The surface this binder covers on its target, a STAS/SEC14 domain-containing protein from Erythrobacter, takes in the N-terminal tail, neighbouring loops, a hydrophobic stretch of helix and a pair of arginines. The binder is a nanobody, numbered sequentially along its chain rather than by an antibody scheme. Every structure and outcome here is predicted, and none comes from measurement.

Target: MNSLTTRHKVSRNVETGEVYFAISGFWKLEEMQAFLRELNEAAAPIVAQRTPIRVSGEMEGFVPQDRQTGEVIRDHLMMSRKYGLQRVAIVTAPVLVKLQYRRLSQGIEVEFFDSRNEAIAWLRRP

Starting nanobody: QVQLVESGGGLVQPGRSLRLSCAASGYISGDFWVAWYRQAPGKQRELVASIDDGDDTYYADSVKGRFTISRDNGKNTVYLQMNSLKPEDTAVYYCNVPGLDYWGQGTQVTVSS

Folding the sequences together gives this model.
């Protein structure tokens, strides 16, 4: 009846340099910060290898976040670029989420997909 | 908690204008996105326009150039100015804050000769 429920998952494949996440809902600032720390932890072995980081995110059920949360996401993306973030594939994002994410991710190679398989194939391009 | 009430709909002739209002009963800061959707009989609800936390706007191709979304944070209200109305704009119009799980009754807009 109030804010949409948050859900998230994080995993990674160190051998391919890939980090995967799924998120939904409307997030409080502290929740987003905790999730972004989980992403950092998942990426740490890849950062230690000094190899490119490729990210796939599923955003079905995600919605535009408020200004403060959006700024934290943008800052995290910019910082991640310094640590080797190469490209991001976003799967099943609603239209308004695409609009917000494109604004937050300027300067980073980001593409949107309707299926996970297409996203993963794109991430693995040379 | 926060409730959204749409108003301003009506029956108008093609080419005329209407201004819809989206009034919130609780506080909505300018840090939130607000969007207008519409649903015609037998069709799915579709996004019409949005205004983001930086007051940047988005419009569906079908209404771009004719509709204008704006907000007055002092009145806790978002508006949809609809100019040059066409029969295909006939629908129930809803406003929504994407992070809130709430949809009002909407306001009917009918464009007919």

At the outset, the binder's Trp33 lies against target Pro64, Leu96, Leu99 and Gln100, while binder aspartates face target Arg67 and Arg103. Each mutant is made from the baseline, the best design so far, and compared with it.

Is there any binding benefit from p.Asp53Gln + p.Pro98Ile + p.Asp101Ile?

Prediction: None, it is a large liability. In the baseline, binder Asp53 forms a salt bridge with target Arg103, binder Pro98 rests against target Pro64, and the backbone of binder Asp101 hydrogen-bonds to target Asn2. The mutant cannot be placed reliably, so its contacts are unknown. Lost charge or a loosened CDR3 loop could be responsible.

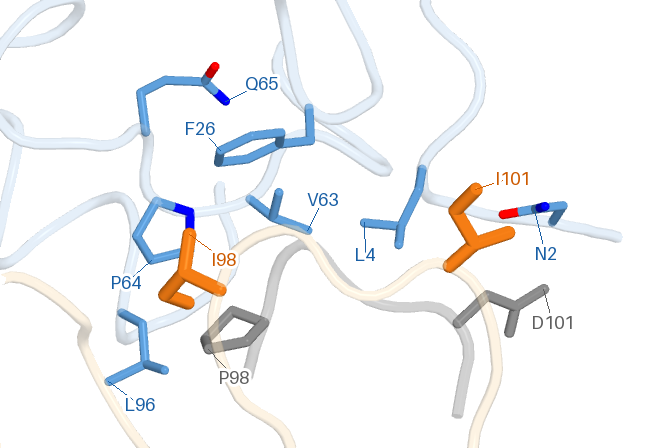
Edits p.Pro98Ile + p.Asp101Ile near target Asn2, Leu4 and Pro64, with old side chains gray, new ones orange and target residues blue. In every panel, a dashed line is a polar contact in that particular model; the description keeps to bonds found in a majority of the models.

Which tag fits p.Ala35Gly + p.Gly54Pro + p.Asp101Asn: better, worse or tie?

Prediction: Worse, by far. Binder Ala35 and Gly54 only graze target Leu96 and Arg103, respectively, and the mutant has no dependable pose to explain the fall. Glycine frees a backbone and proline restricts it, so altered binder shape is one possibility.

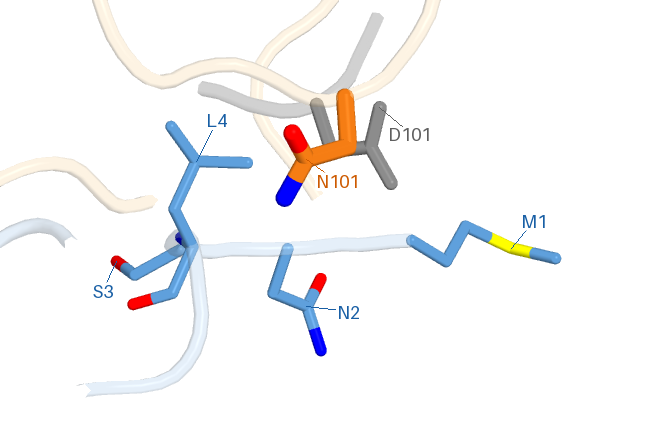
Edit p.Asp101Asn, laid onto the baseline pose, beside target Met1 to Leu4.

Does p.Asp53Asn + p.Leu100Ser retain less affinity than the baseline?

Prediction: Yes, much less. Binder Asp53 engages both target arginines, whereas binder Leu100 just brushes target Asn2. No trustworthy pose emerges. Asparagine keeps aspartate's shape without its charge, which suggests the salt bridge matters, though the second edit may contribute.

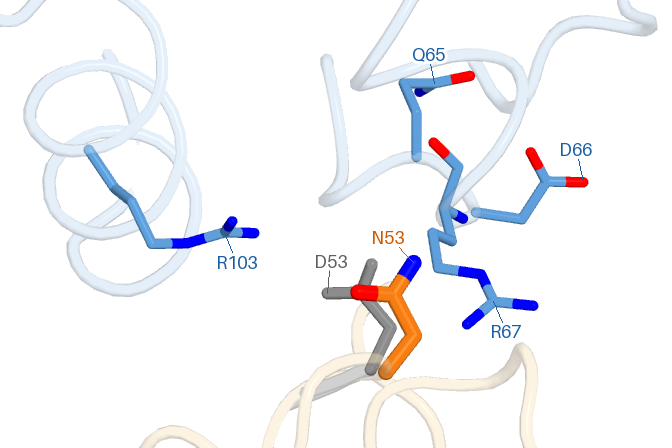
Edit p.Asp53Asn near target Arg67 and Arg103.

Does binding gain anything from p.Asp31Trp + p.Trp33Ser + p.Tyr58Phe?

Prediction: No, it suffers heavily. Binder Asp31 pairs with target Arg67, and binder Trp33 and Tyr58 cover the hydrophobic helix around target Leu99. The mutant's position is uncertain. Serine cannot fill a tryptophan's space, nor tryptophan supply a charge, so either loss could be costly.

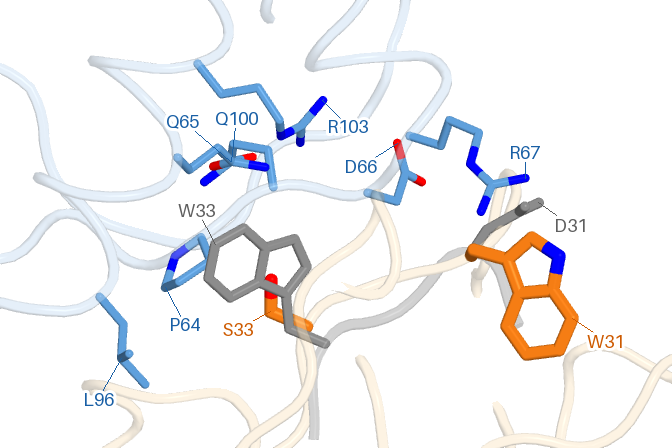
Edits p.Asp31Trp + p.Trp33Ser near target Pro64, Arg67, Leu96 and Gln100.

Better, worse or tie for p.Phe32Tyr + p.Asp101Thr?

Prediction: Better. Binder Tyr32 keeps the ring contact with target Phe26 and also reaches target Asp66. Binder Thr101 preserves the backbone hydrogen bond to target Asn2, adds another to that residue's backbone, and lies along target Asn2, Ser3 and Leu4. Binder Ser50 and Tyr58 also gain contact with target Leu96. Threonine's hydroxyl and methyl seem suited to this partly polar tail, but the edits share the credit. Both enter the baseline.

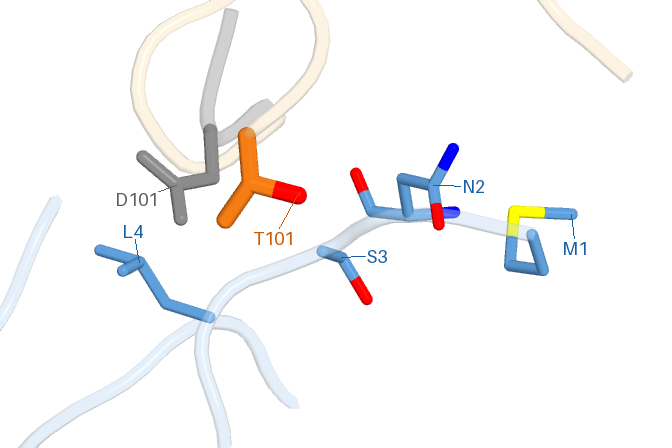
Edit p.Asp101Thr beside target Met1 to Leu4.

Does p.Tyr32Phe + p.Thr101Ser hold the target less tightly than this new baseline?

Prediction: Yes, far less tightly. Binder Phe32 still meets target Phe26 but no longer Asp66. Binder Ser101 loses both hydrogen bonds and only skims target Ser3, and binder Tyr58 leaves target Leu96. A hydroxyl alone appears insufficient at binder position 101, perhaps because threonine's branch steadies the backbone, although the reversion at 32 clouds that inference.

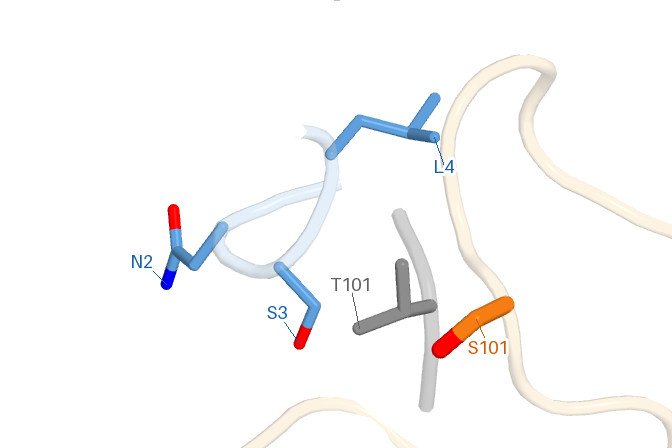
Edit p.Thr101Ser beside target Asn2, Ser3 and Leu4.

Is any benefit expected from p.Asp53Gln + p.Pro98Lys?

Prediction: None, the pair is a serious liability, and its pose is unresolved. Glutamine cannot reproduce the salt bridge from binder Asp53 to target Arg103. Lysine puts a flexible, charged chain where binder Pro98 meets the nonpolar ring of target Pro64. Either could explain the result.

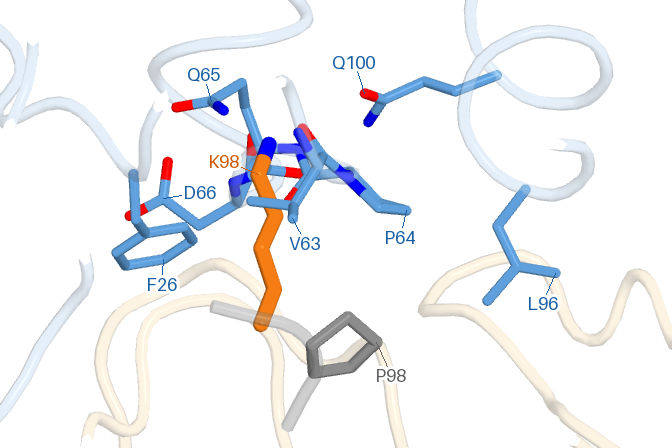
Edit p.Pro98Lys, laid onto the baseline pose, near target Phe26, Pro64 and Leu96.

How should p.Asp31Ser be tagged: better, worse or tie?

Prediction: Much worse. Binder Asp31 holds target Arg67 through a salt bridge and a backbone hydrogen bond, and with short, neutral serine no credible pose is found. This lone edit shows that the aspartate matters in the present loop, plausibly through its charge.

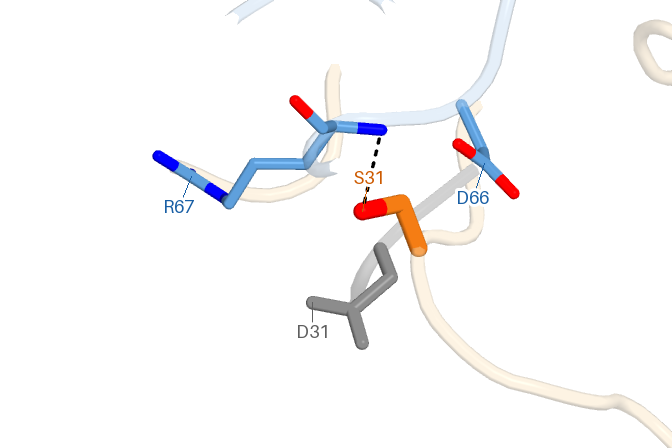
Edit p.Asp31Ser near target Asp66 and Arg67.

Does p.Gly54Asp retain less affinity than the baseline?

Prediction: No, it holds more. Where binder Gly54 hardly reaches target Arg103, aspartate forms salt bridges with both Arg67 and Arg103. Neighbouring binder Asp53 gains a bridge to target Arg67 too. Extra negative charge appears to suit this positive patch, and the edit is carried forward.

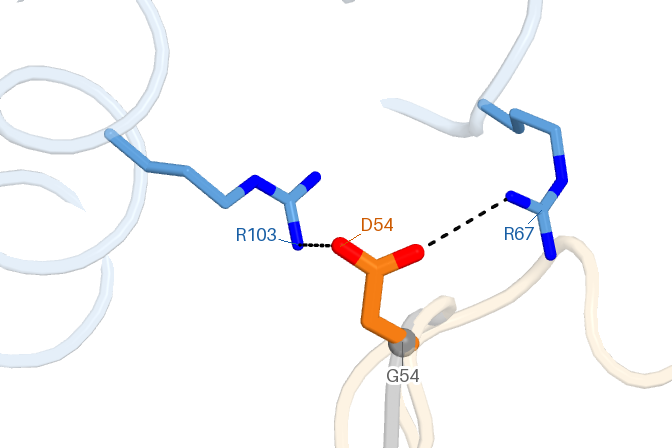
Edit p.Gly54Asp with target Arg67 and Arg103.

Does binding benefit from p.Ile28Ser + p.Asp31Ser?

Prediction: No, the pair is a liability. Binder position 28 has no lasting contact either way, but Ser31 lets go of target Arg67. Binder Tyr32 also loses target Phe26 and Asp66, and binder Ser50 loses target Leu96. A gained contact between binder Leu47 and target Val95 apparently cannot offset this wider loosening.

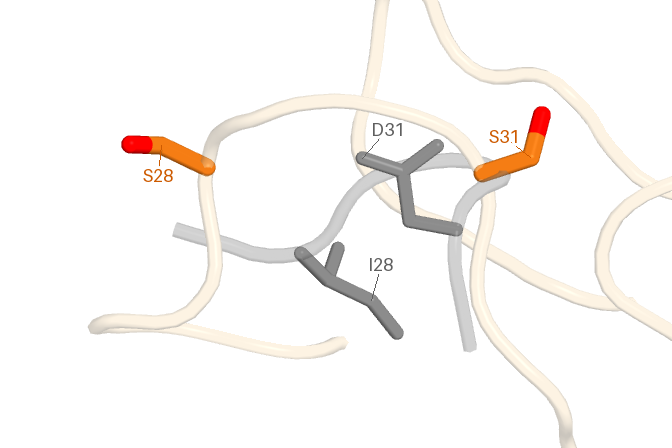
Edits p.Ile28Ser + p.Asp31Ser, with the old binder laid onto the new pose and no target residue near enough to draw.

Is p.Asp31Ser + p.Asp55Gly better, worse or a tie?

Prediction: Far worse, with no reliable placement on the target. Binder Asp55 has no persistent contact to lose, so suspicion falls on removing the bridge from binder Asp31 to target Arg67. A more flexible, less acidic CDR2 could add to the cost.

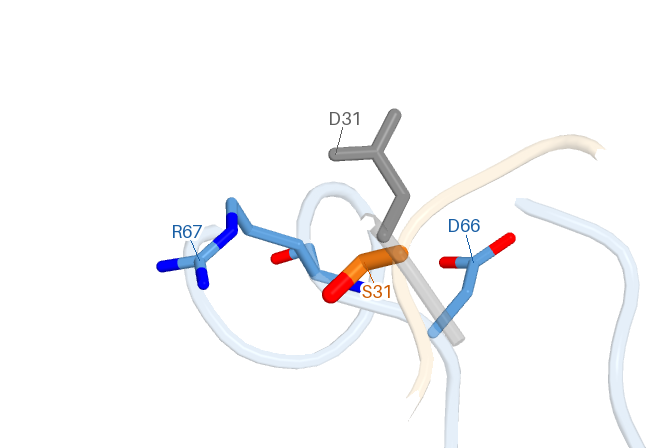
Edit p.Asp31Ser near target Asp66 and Arg67.

Is affinity lower with p.Asp31Asn + p.Tyr102Gly?

Prediction: Yes, it is lower. Binder Asn31 makes only glancing contact with target Arg67, suggesting that aspartate's shape is not enough. Glycine also removes the ring that binder Tyr102 lays against target Met1 and Asn2. The two losses cannot be weighed separately.

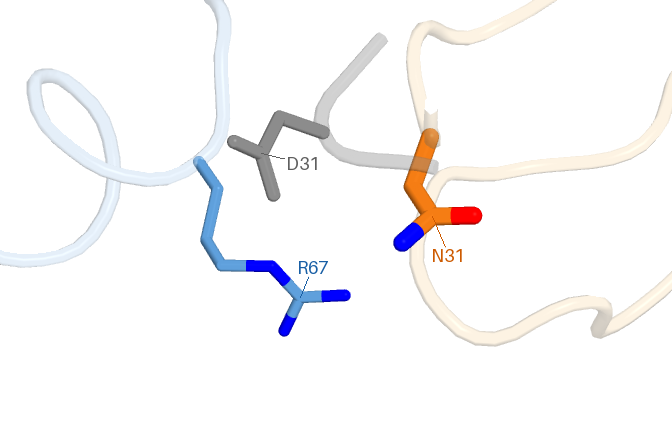
Edit p.Asp31Asn beside target Arg67.

Is there a binding benefit in p.Ile28Ser + p.Leu100His?

Prediction: None, it does harm. In this baseline binder Leu100 sits against target Phe26, but the more polar histidine meets target Met1 instead. Binder Asp31 loses its backbone bond to target Arg67, and binder Tyr32 leaves target Phe26 and Asp66. Both mutants with binder Ser28 lose those tyrosine contacts, so Ile28 may support CDR1 without touching the target.

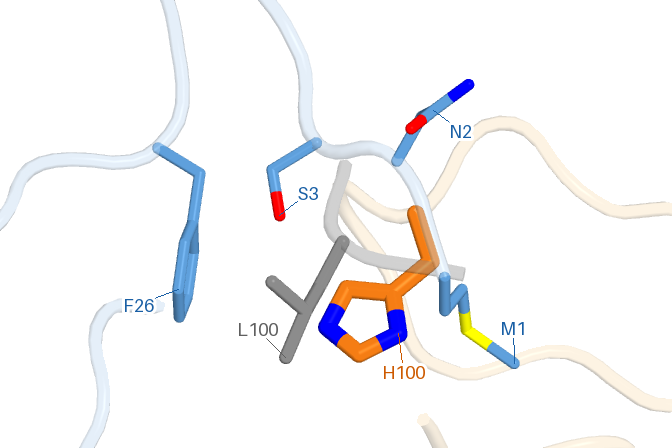
Edit p.Leu100His near target Met1, Asn2, Ser3 and Phe26.

Which tag does p.Asp52Glu + p.Asp54Glu earn: better, worse or tie?

Prediction: Worse, by a wide margin. Binder Asp52 bridges to target Arg103, and binder Asp54 to both arginines. Glutamate keeps the charge but adds a methylene, and the complex can no longer be modelled with confidence. Side-chain length probably matters at one or both positions.

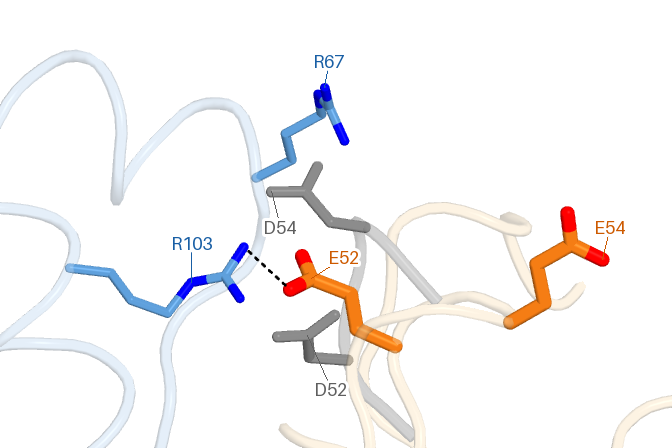
Edits p.Asp52Glu + p.Asp54Glu with target Arg67 and Arg103.

Does p.Ser29Leu + p.Gly30Ser + p.Asp31Ser retain less affinity than the baseline?

Prediction: No, it retains about the same. Binder Ser31 gives up the salt bridge but keeps the backbone bond to target Arg67, while binder Ser30 loses the bond that Gly30 makes there. Binder position 29 stays off the target, and binder Tyr27 gains target Met1. The neighbouring edits may reshape CDR1 enough to compensate for losing Asp31. The baseline is unchanged.

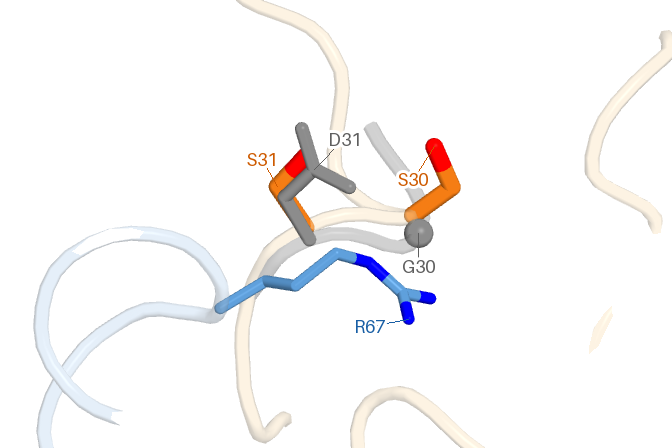
Edits p.Gly30Ser + p.Asp31Ser beside target Arg67.

Does p.Asp52Asn + p.Asp53Leu offer any binding benefit?

Prediction: None, it is a severe liability. Binder Asn52 scarcely meets target Arg103, and binder Leu53 abandons both arginines. Binder Asp56 picks up a salt bridge to target Arg103, but that seems a poor substitute for two well-placed carboxylates.

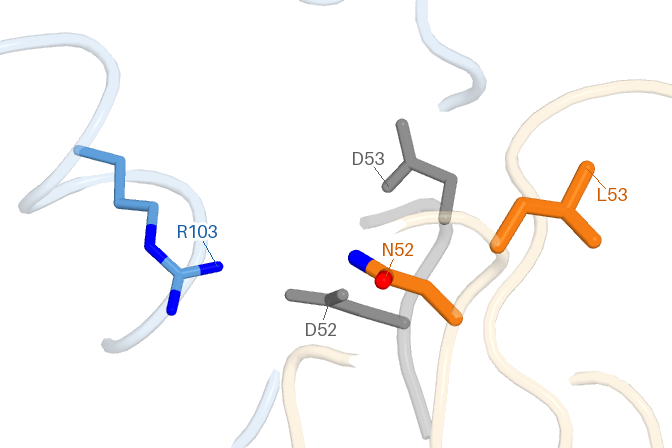
Edits p.Asp52Asn + p.Asp53Leu near target Arg103, with the old binder laid onto the new pose.

Better, worse or tie for p.Ser29Leu + p.Gly30Ser + p.Asp56Gly?

Prediction: Better. Binder Ser30 keeps glycine's backbone hydrogen bond to target Arg67, positions 29 and 56 make no stable contact before or after, and binder Asp54 actually loses both salt bridges. The contacts do not explain the gain. Loop shape may be involved, but no single edit can be credited. All three are kept.

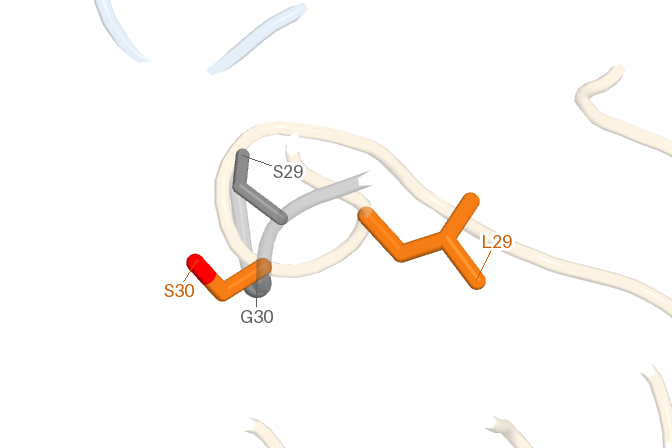
Edits p.Ser29Leu + p.Gly30Ser, with no target residue near enough to draw.

This mutant is the best overall, predicted to be far better than the start and modelled with a confident interface. It carries p.Ser29Leu + p.Gly30Ser + p.Phe32Tyr + p.Gly54Asp + p.Asp56Gly + p.Asp101Thr.

Final nanobody: QVQLVESGGGLVQPGRSLRLSCAASGYILSDYWVAWYRQAPGKQRELVASIDDDDGTYYADSVKGRFTISRDNGKNTVYLQMNSLKPEDTAVYYCNVPGLTYWGQGTQVTVSS

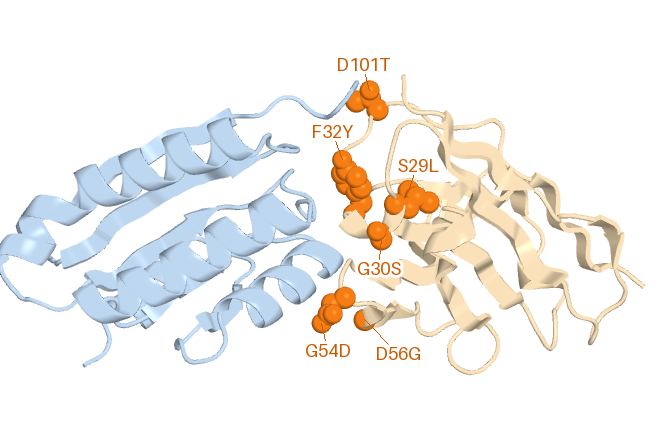
The final complex, target pale blue and binder pale orange, with side chains that differ from the start as orange spheres.

What, then, does this target want? At its Arg67 and Arg103, the predictions favor short acidic side chains at binder positions 31, 52 and 53. Aspartate at binder 54 helps when introduced, though its bridges do not survive in the final design. Over target Pro64 and the helix bearing Val95, Leu96 and Leu99, the favored designs keep a nonpolar cover of binder Trp33, Leu47, Tyr58 and Pro98, none of them tested alone. They pair binder Tyr32, against target Phe26 and Asp66, with binder Thr101, which joins Gly99 in hydrogen-bonding to the target's tail.

The predictions argue against neutralizing or lengthening the CDR2 aspartates that face the arginines, and against removing binder Asp31, a loss tolerated only alongside Leu29 and Ser30. Mutants that shrink binder Trp33, Thr101 or Tyr102, or put polar residues at binder 28, 98 or 100, also fare poorly, though always in company with other edits.